Mutating an antibody Fv against a bacterial acyl carrier protein

The starting design is an antibody Fv whose heavy chain (HC) and light chain (LC) sit over an acidic, largely helical face of a bacterial acyl carrier protein. Every structure and binding outcome here is computed, and none comes from an experiment.

Target sequence: MSDQEILDKLRTILHDTFEIEVTRVTPEAQLFADLDLDSIDAVDLAIQLQKLTGKRIQPQDFKDIRSVADVISAVHRLMAV

Starting design: VH: QVQLQESGPGLVKPSETLSLTCTVSGFSIGIDNWHWVRQAPGKGLEWLGVILSAGNTLYNTPFTSRLTISVDTSKNQFSLKLSSVTAADTAVYYCARLGGPDTHHWGQGTLVTVSS VL: EIVLTQSPDFQSVTPKEKVTITCRASQSVGTLLHWYQQKPDQSPKLLIKHATTLLSGIPSRFSGSGSGTDFTLTINSLEAEDAATYYCQQSDDIPWTFGQGTKLEIK

Here is the predicted structure of the unmutated complex.
Amino acid sequence: MSDQEILDKLRTILHDTFEIEVTRVTPEAQLFADLDLDSIDAVDLAIQLQKLTGKRIQPQDFKDIRSVADVISAVHRLMAV
Amino acid sequence: QVQLQESGPGLVKPSETLSLTCTVSGFSIGIDNWHWVRQAPGKGLEWLGVILSAGNTLYNTPFTSRLTISVDTSKNQFSLKLSSVTAADTAVYYCARLGGPDTHHWGQGTLVTVSS
Amino acid sequence: EIVLTQSPDFQSVTPKEKVTITCRASQSVGTLLHWYQQKPDQSPKLLIKHATTLLSGIPSRFSGSGSGTDFTLTINSLEAEDAATYYCQQSDDIPWTFGQGTKLEIK
């Protein structure tokens, strides 16, 4: 999966799950500060990404994630294994 | 305008199951995450758990074996069942949407008394 | 589990005075710390999100500060209607937790 394909999927998830406008989801956007998400939203997002990638995602994989770019990088690393 | 309303019995006998329903109006329950919080009389707030938009649940540790949160999308409702109750479970129970400013809503709360 | 410890537990306050309530987290929560007001027989009301962001419709006499482990709610000129119990709450780690509460009464 390319980074752009991951971003497009992430935009769909955030729009459909949290009513976040697609244009607000840029690589530099901060999950908590810019998109108003919290730790429970992060878990929900991780579960939806697990469904997307078919890879098991652990809570510790998301402890240091703060931006959309961080999520894209995490998904990219999971898909490469 | 989003409104949350708790409903269910106000009196539950010890060892039985406490069952509450939250009816959501003005918003689809399939979006966002939906919480239960309680407050024993004269005490502070205690987070019980949440049902995620993905359908998964997360429970506060002491409640893992007794708490079930579920959703009925056809009725736009989510529910709480707490089994094997004791007097310690007497509290005001709130359903809530705990997001940002435009997505932050609490129900009015309902008192549930556990007594013989 | 992140423990939030508020100080003081109780304060009797004269109108127009400045009130400061602190919340100390047992580990860093970044800025994912929120302040609620609860009046008797009412549901909690969110005042401040993300440590410092005042919600629309909340009087400007309320303000929040801090990050990491040490947070402060300030009421700069207390009004009679501000008599309530105040809670901090963190949304950084699961389970979500509340402080034990700070009850403000009017002298």

Binder residues always carry HC or LC, and unprefixed residues belong to the target. Numbering runs sequentially along each chain, not by an antibody scheme.

Target I40 lies among HC N33, HC W47, HC V50, LC I94 and LC W96, while the third LC loop hydrogen-bonds to neighbouring S39. The second HC loop covers V43, D44 and I47, and the first reaches T17 and E19. Other LC residues meet F32 and D36. Each mutant is compared with the parent sequence, the best design so far.

The first mutant pairs HC L52→K with HC G100→R. The leucine rests against D44, and the glycine grazes D36. If we introduce both, what we see is steady predicted binding. The lysine forms a salt bridge with D44 and the arginine meets D36, but HC S53 loses its hydrogen bond to D44, and some packing on I40 and I47 disappears. Gains and losses may cancel.

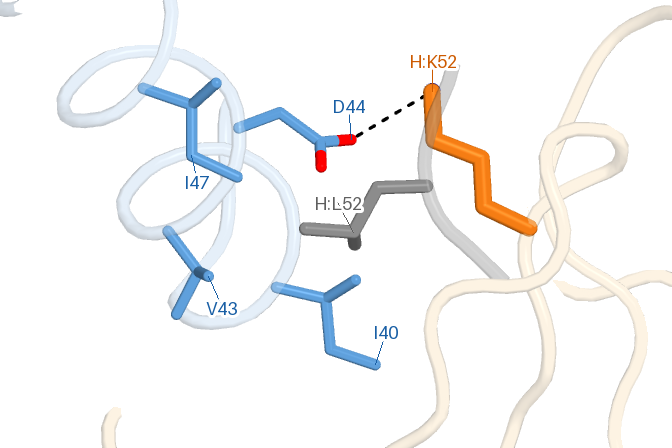
HC L52→K beside target I40, V43, D44 and I47, with the old side chain gray, the new one orange and target residues blue. Throughout, dashed lines are the polar contacts of just the one model drawn; some don't hold up in repeat predictions, and the text doesn't count them.

HC S53→E replaces that hydrogen-bond partner of D44, and LC L32→D replaces a leucine lying against F32. Should the binder carry both, its affinity is expected to fall. No reliable pose emerges, though adding negative charge near an acidic surface is a plausible cause.

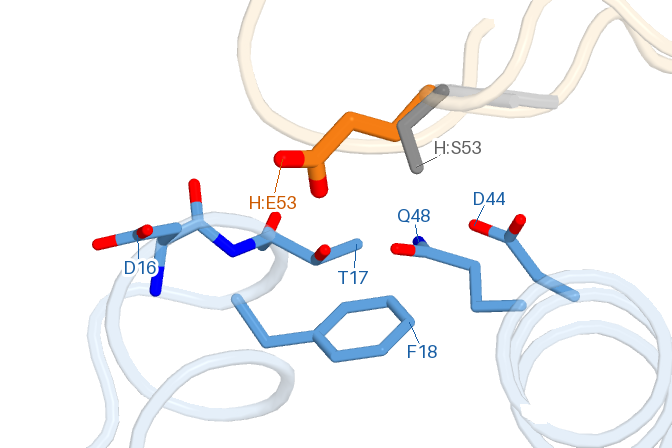
HC S53→E, overlaid on the parent pose, with target D16, T17, F18, D44 and Q48.

HC A54 only skims D44, I47, Q48 and K51. With HC A54→S, the binder is predicted to be on par with the parent sequence. Serine skims the same residues, so its hydroxyl apparently finds little to do.

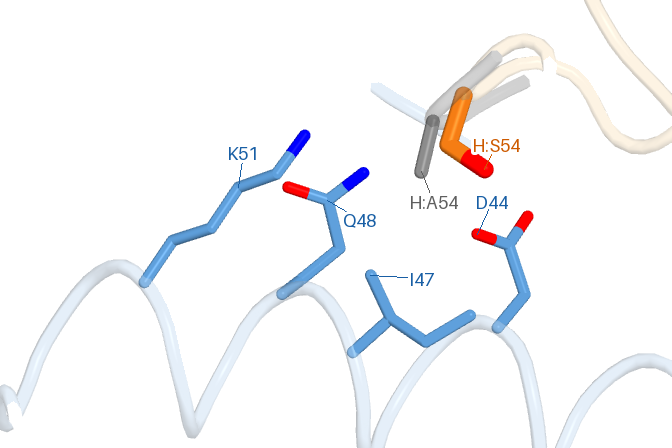
HC A54→S with target D44, I47, Q48 and K51.

HC L52→M puts a longer, flexible side chain where leucine meets D44. In this mutant, the modelled interaction is preserved. Methionine also reaches I40, V43 and I47, but the wider contact brings no evident benefit.

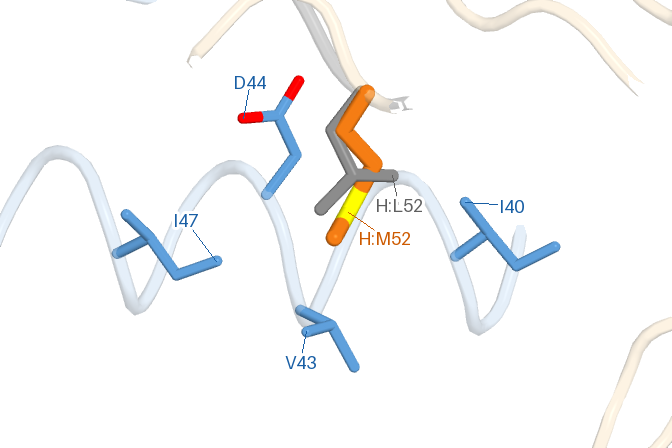
HC L52→M with target I40, V43, D44 and I47.

HC G100 lies at the fringe, near D36. If we introduce HC G100→N, predicted binding holds steady. Asparagine only brushes F18 and D36, probably too lightly to matter. The starting design remains the parent sequence.

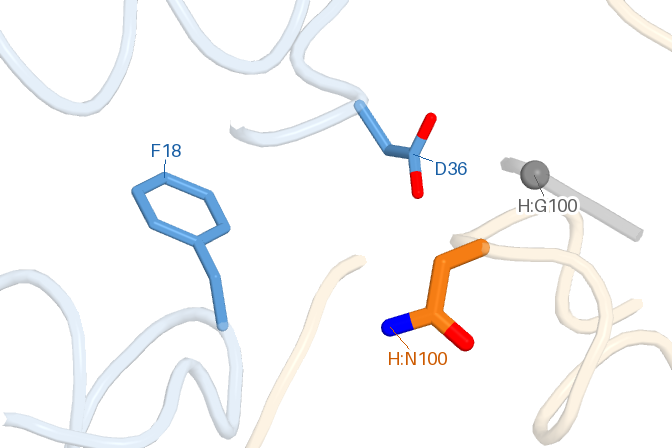
HC G100→N with target F18 and D36.

LC S91 holds S39 through backbone hydrogen bonds. Should the binder carry LC S91→Q, its computed affinity will rise. Glutamine keeps the same bonds, so the contacts do not explain the gain. The mutation joins the parent sequence.

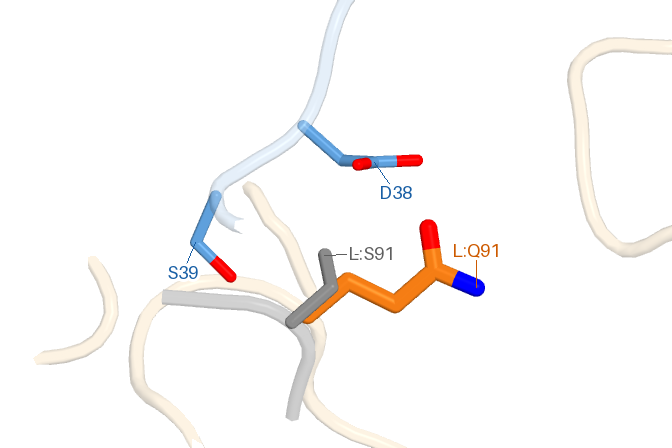
LC S91→Q with target D38 and S39.

The next mutant combines HC N33→S, HC A54→S, HC L58→I and LC W96→H. In the parent sequence, the asparagine touches I40 and hydrogen-bonds to D41, the alanine meets I47, and the leucine grazes I40 and V43. The tryptophan lies against D38 and I40 and hydrogen-bonds to S39. Together, the mutations give a binder predicted to be better than the parent sequence.

HC S33 and HC S54 make only light contact, HC I58 settles against V43, and LC H96 keeps the tryptophan's contacts with a smaller ring. LC Q91 now also rests on D38. Smaller side chains may let the loops seat better, but no single mutation can take the credit. All four are carried forward.

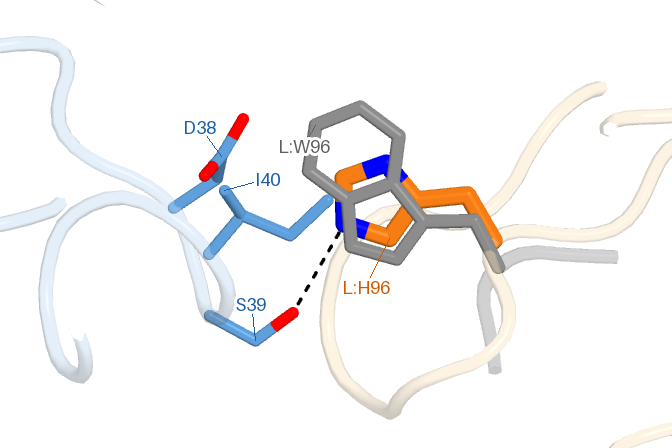
LC W96→H with target D38, S39 and I40.

Now HC D32→R and LC D93→E accompany the reversions LC Q91→S and LC H96→W. HC D32 bonds to T17 backbone to backbone and sits near the like-charged D41. LC D93 grazes S39, and the other two hold the stretch from D38 to I40. In this mutant, the modelled interaction is weakened. Arginine loses the T17 bond, LC S91 lacks the D38 contact, HC I31 leaves F18, and HC S53 loses its backbone bond to D44. Any of these losses could contribute.

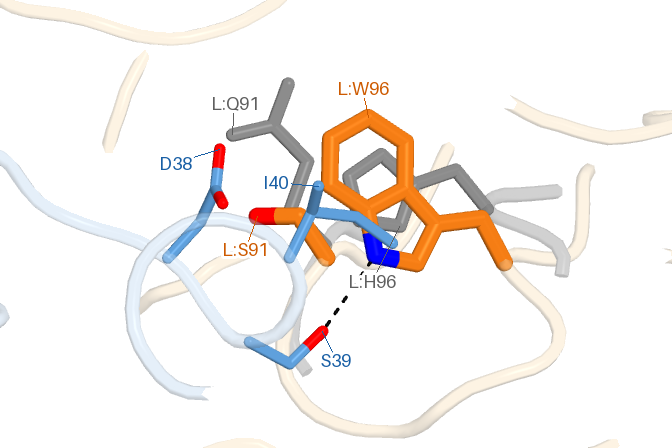
LC H96→W and LC Q91→S with target D38, S39 and I40.

LC I94 fits against S39 and I40. If we introduce LC I94→W, we see much looser predicted binding. The complex has no dependable pose, which suggests that the bulky indole cannot fit where isoleucine does.

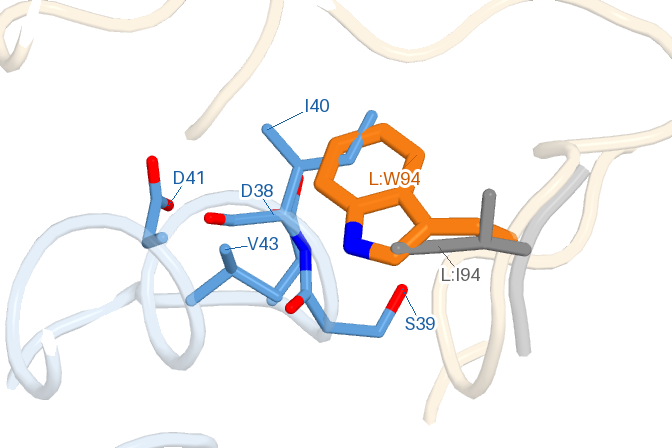
LC I94→W, overlaid on the parent pose, with target D38, S39, I40, D41 and V43.

HC S54→A, HC I58→L, LC Q91→S and LC H96→W each restore a starting residue. The serine skims D44, I47 and Q48, the isoleucine meets V43, and the LC pair holds D38 to I40. Should the binder carry all four, its affinity is predicted to fall. The main visible loss is the contact between LC Q91 and D38. Only HC N33→S remains, so that mutation alone does not account for the earlier gains.

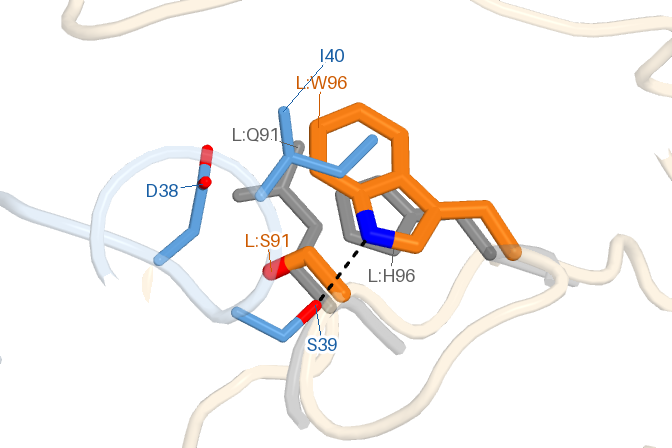
LC H96→W and LC Q91→S beside target D38, S39 and I40.

HC F27→R, HC V50→L, LC L32→I and LC Q91→N alter residues that touch E19, I40, F32 and the D38–S39 pair, respectively. With these in the binder, the prediction is far poorer binding than the parent sequence. The pose is too uncertain to read. Reshaping several packing side chains at once may spoil the fit.

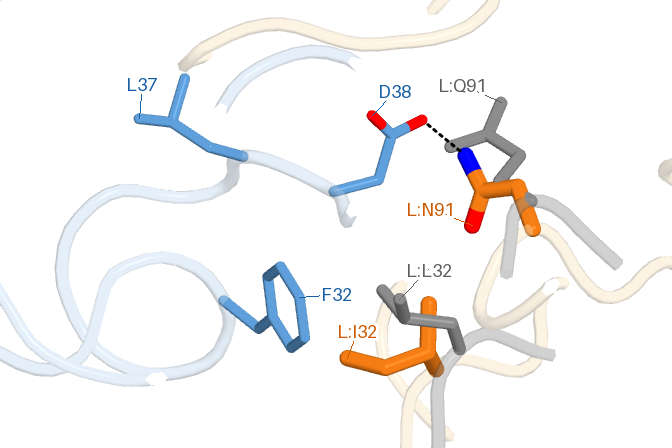
LC Q91→N and LC L32→I with target F32, L37 and D38.

Another mutant carries HC D32→H, HC H35→Y, HC S53→R and LC Q91→Y. The old residues, in order, bond to T17, graze I40, bond to D44 and hold D38 and S39. Here the modelled interaction is greatly weakened. HC Y35 gains packing against I40, but the other three positions lose their hydrogen bonds, and HC I31 leaves F18. The larger side chains probably hold the loops away from the target.

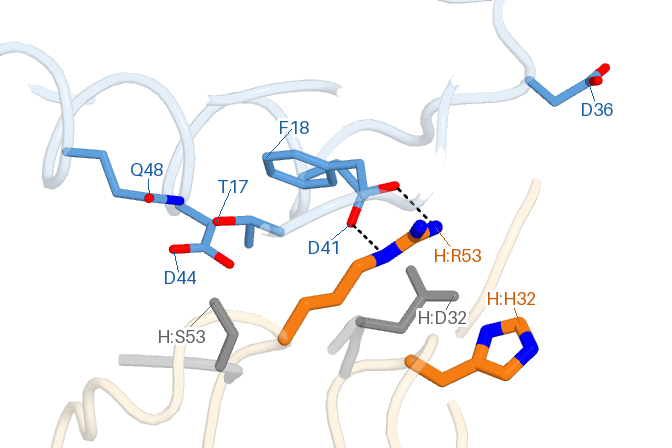
HC S53→R and HC D32→H with target T17, F18, D36, D41, D44 and Q48.

HC I31 lies against F18 and E19. If we introduce HC I31→T, predicted binding loosens. Threonine merely brushes D16, T17 and E19. Being smaller and more polar, it likely cannot replace isoleucine against the F18 ring.

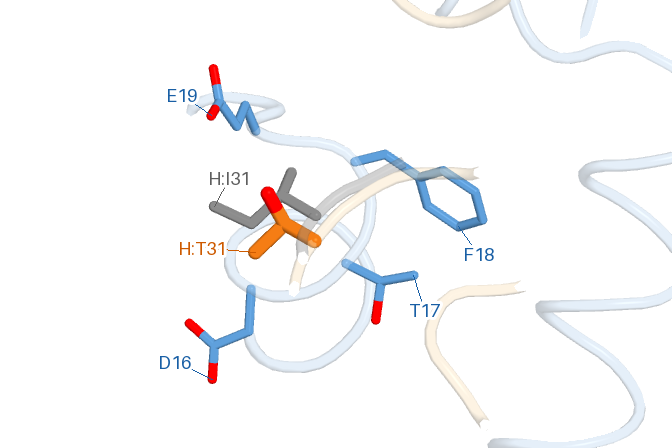
HC I31→T with target D16, T17, F18 and E19.

HC D32→G changes the residue bonded to T17 and close to D41, while HC L52→I changes the leucine against D44. Should the binder carry both, its affinity is expected to rise. Glycine keeps the backbone bond to T17, and isoleucine still meets D44. Relief of repulsion from D41 is a plausible reason, although neither mutation is tested alone. Arginine and histidine also remove that negative charge, but their mutants lose the T17 bond. Both mutations enter the parent sequence.

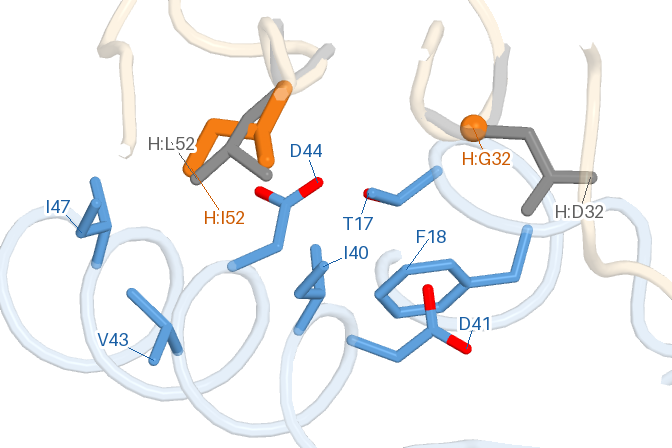
HC L52→I and HC D32→G with target T17, F18, I40, D41, V43, D44 and I47.

Next come HC I52→L, HC I58→L, LC Q91→S and LC H96→F. The isoleucines meet D44 and V43, and the LC pair holds D38 to I40. This set gives a binder predicted to be far poorer than the parent sequence. Most packing survives, even between LC S91 and D38. However, phenylalanine has no ring nitrogen to hydrogen-bond with S39, and LC I94 also loses touch with that serine. The looser hold on S39 may explain much of the drop.

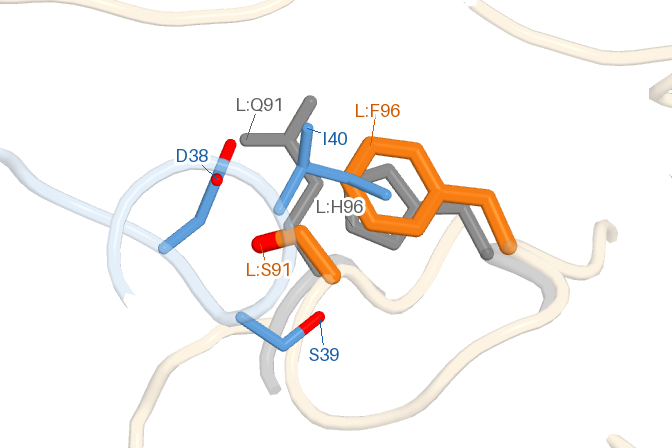
LC H96→F and LC Q91→S with target D38, S39 and I40.

HC I52→H replaces the isoleucine against D44. It comes with LC K49→H, at a framework lysine that forms a salt bridge with D36 in the starting design but now only grazes it. In this mutant, the computed interaction is much weakened. HC H52 touches T17 and hydrogen-bonds to D44, and HC S54 and HC N56 also gain bonds to D44. Meanwhile, HC S53 loses its bonds there and LC H50 leaves D36. The new hydrogen bonds apparently fail to repay the arrangement they displace.

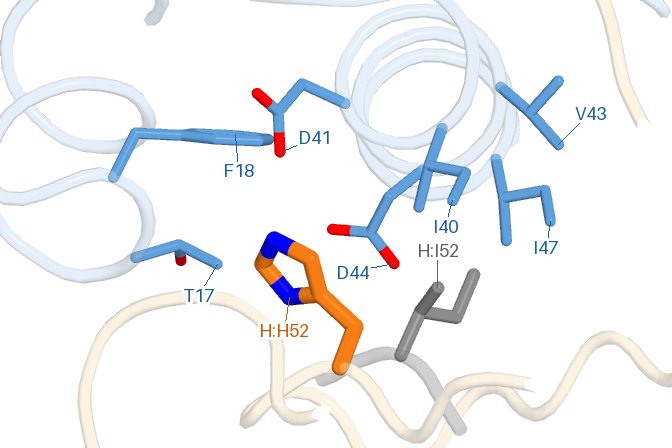
HC I52→H with target T17, F18, I40, D41, V43, D44 and I47.

The best design overall therefore carries HC D32→G, HC N33→S, HC L52→I, HC A54→S, HC L58→I, LC S91→Q and LC W96→H. It is predicted to bind far better than the starting design, with moderate confidence in the modelled interface.

Final design: VH: QVQLQESGPGLVKPSETLSLTCTVSGFSIGIGSWHWVRQAPGKGLEWLGVIISSGNTIYNTPFTSRLTISVDTSKNQFSLKLSSVTAADTAVYYCARLGGPDTHHWGQGTLVTVSS VL: EIVLTQSPDFQSVTPKEKVTITCRASQSVGTLLHWYQQKPDQSPKLLIKHATTLLSGIPSRFSGSGSGTDFTLTINSLEAEDAATYYCQQQDDIPHTFGQGTKLEIK

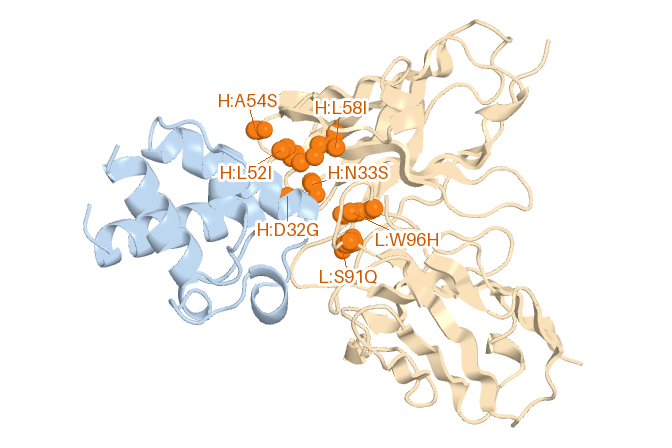
The whole final complex, with the target pale blue, the binder pale orange and side chains that differ from the start as orange spheres.

Against this target, the predictions favor a close fit around D38, S39 and I40. That means glutamine at LC 91, isoleucine rather than tryptophan at LC 94, and a ring that can hydrogen-bond, such as histidine, at LC 96. HC W47 and HC V50 complete the nonpolar surroundings of I40. Along the helix, the favored design has aliphatic side chains at HC 52 and HC 58, a small hydrogen-bonding serine at HC 53 facing D44, and HC N56 against I47. Near T17, F18 and E19, it keeps hydrophobic HC F27 and HC I31, with a small, uncharged residue at HC 32 that preserves the backbone bond.

The predictions disfavor added acids at the interface, bulky replacements in closely fitted sites, and a small polar residue at HC 31. Although the surface is acidic, no mutant with an added lysine or arginine improves predicted binding. The preferences at LC 91, LC 94 and HC 31 rest on single mutations, while most others are inferred from combinations and are less certain.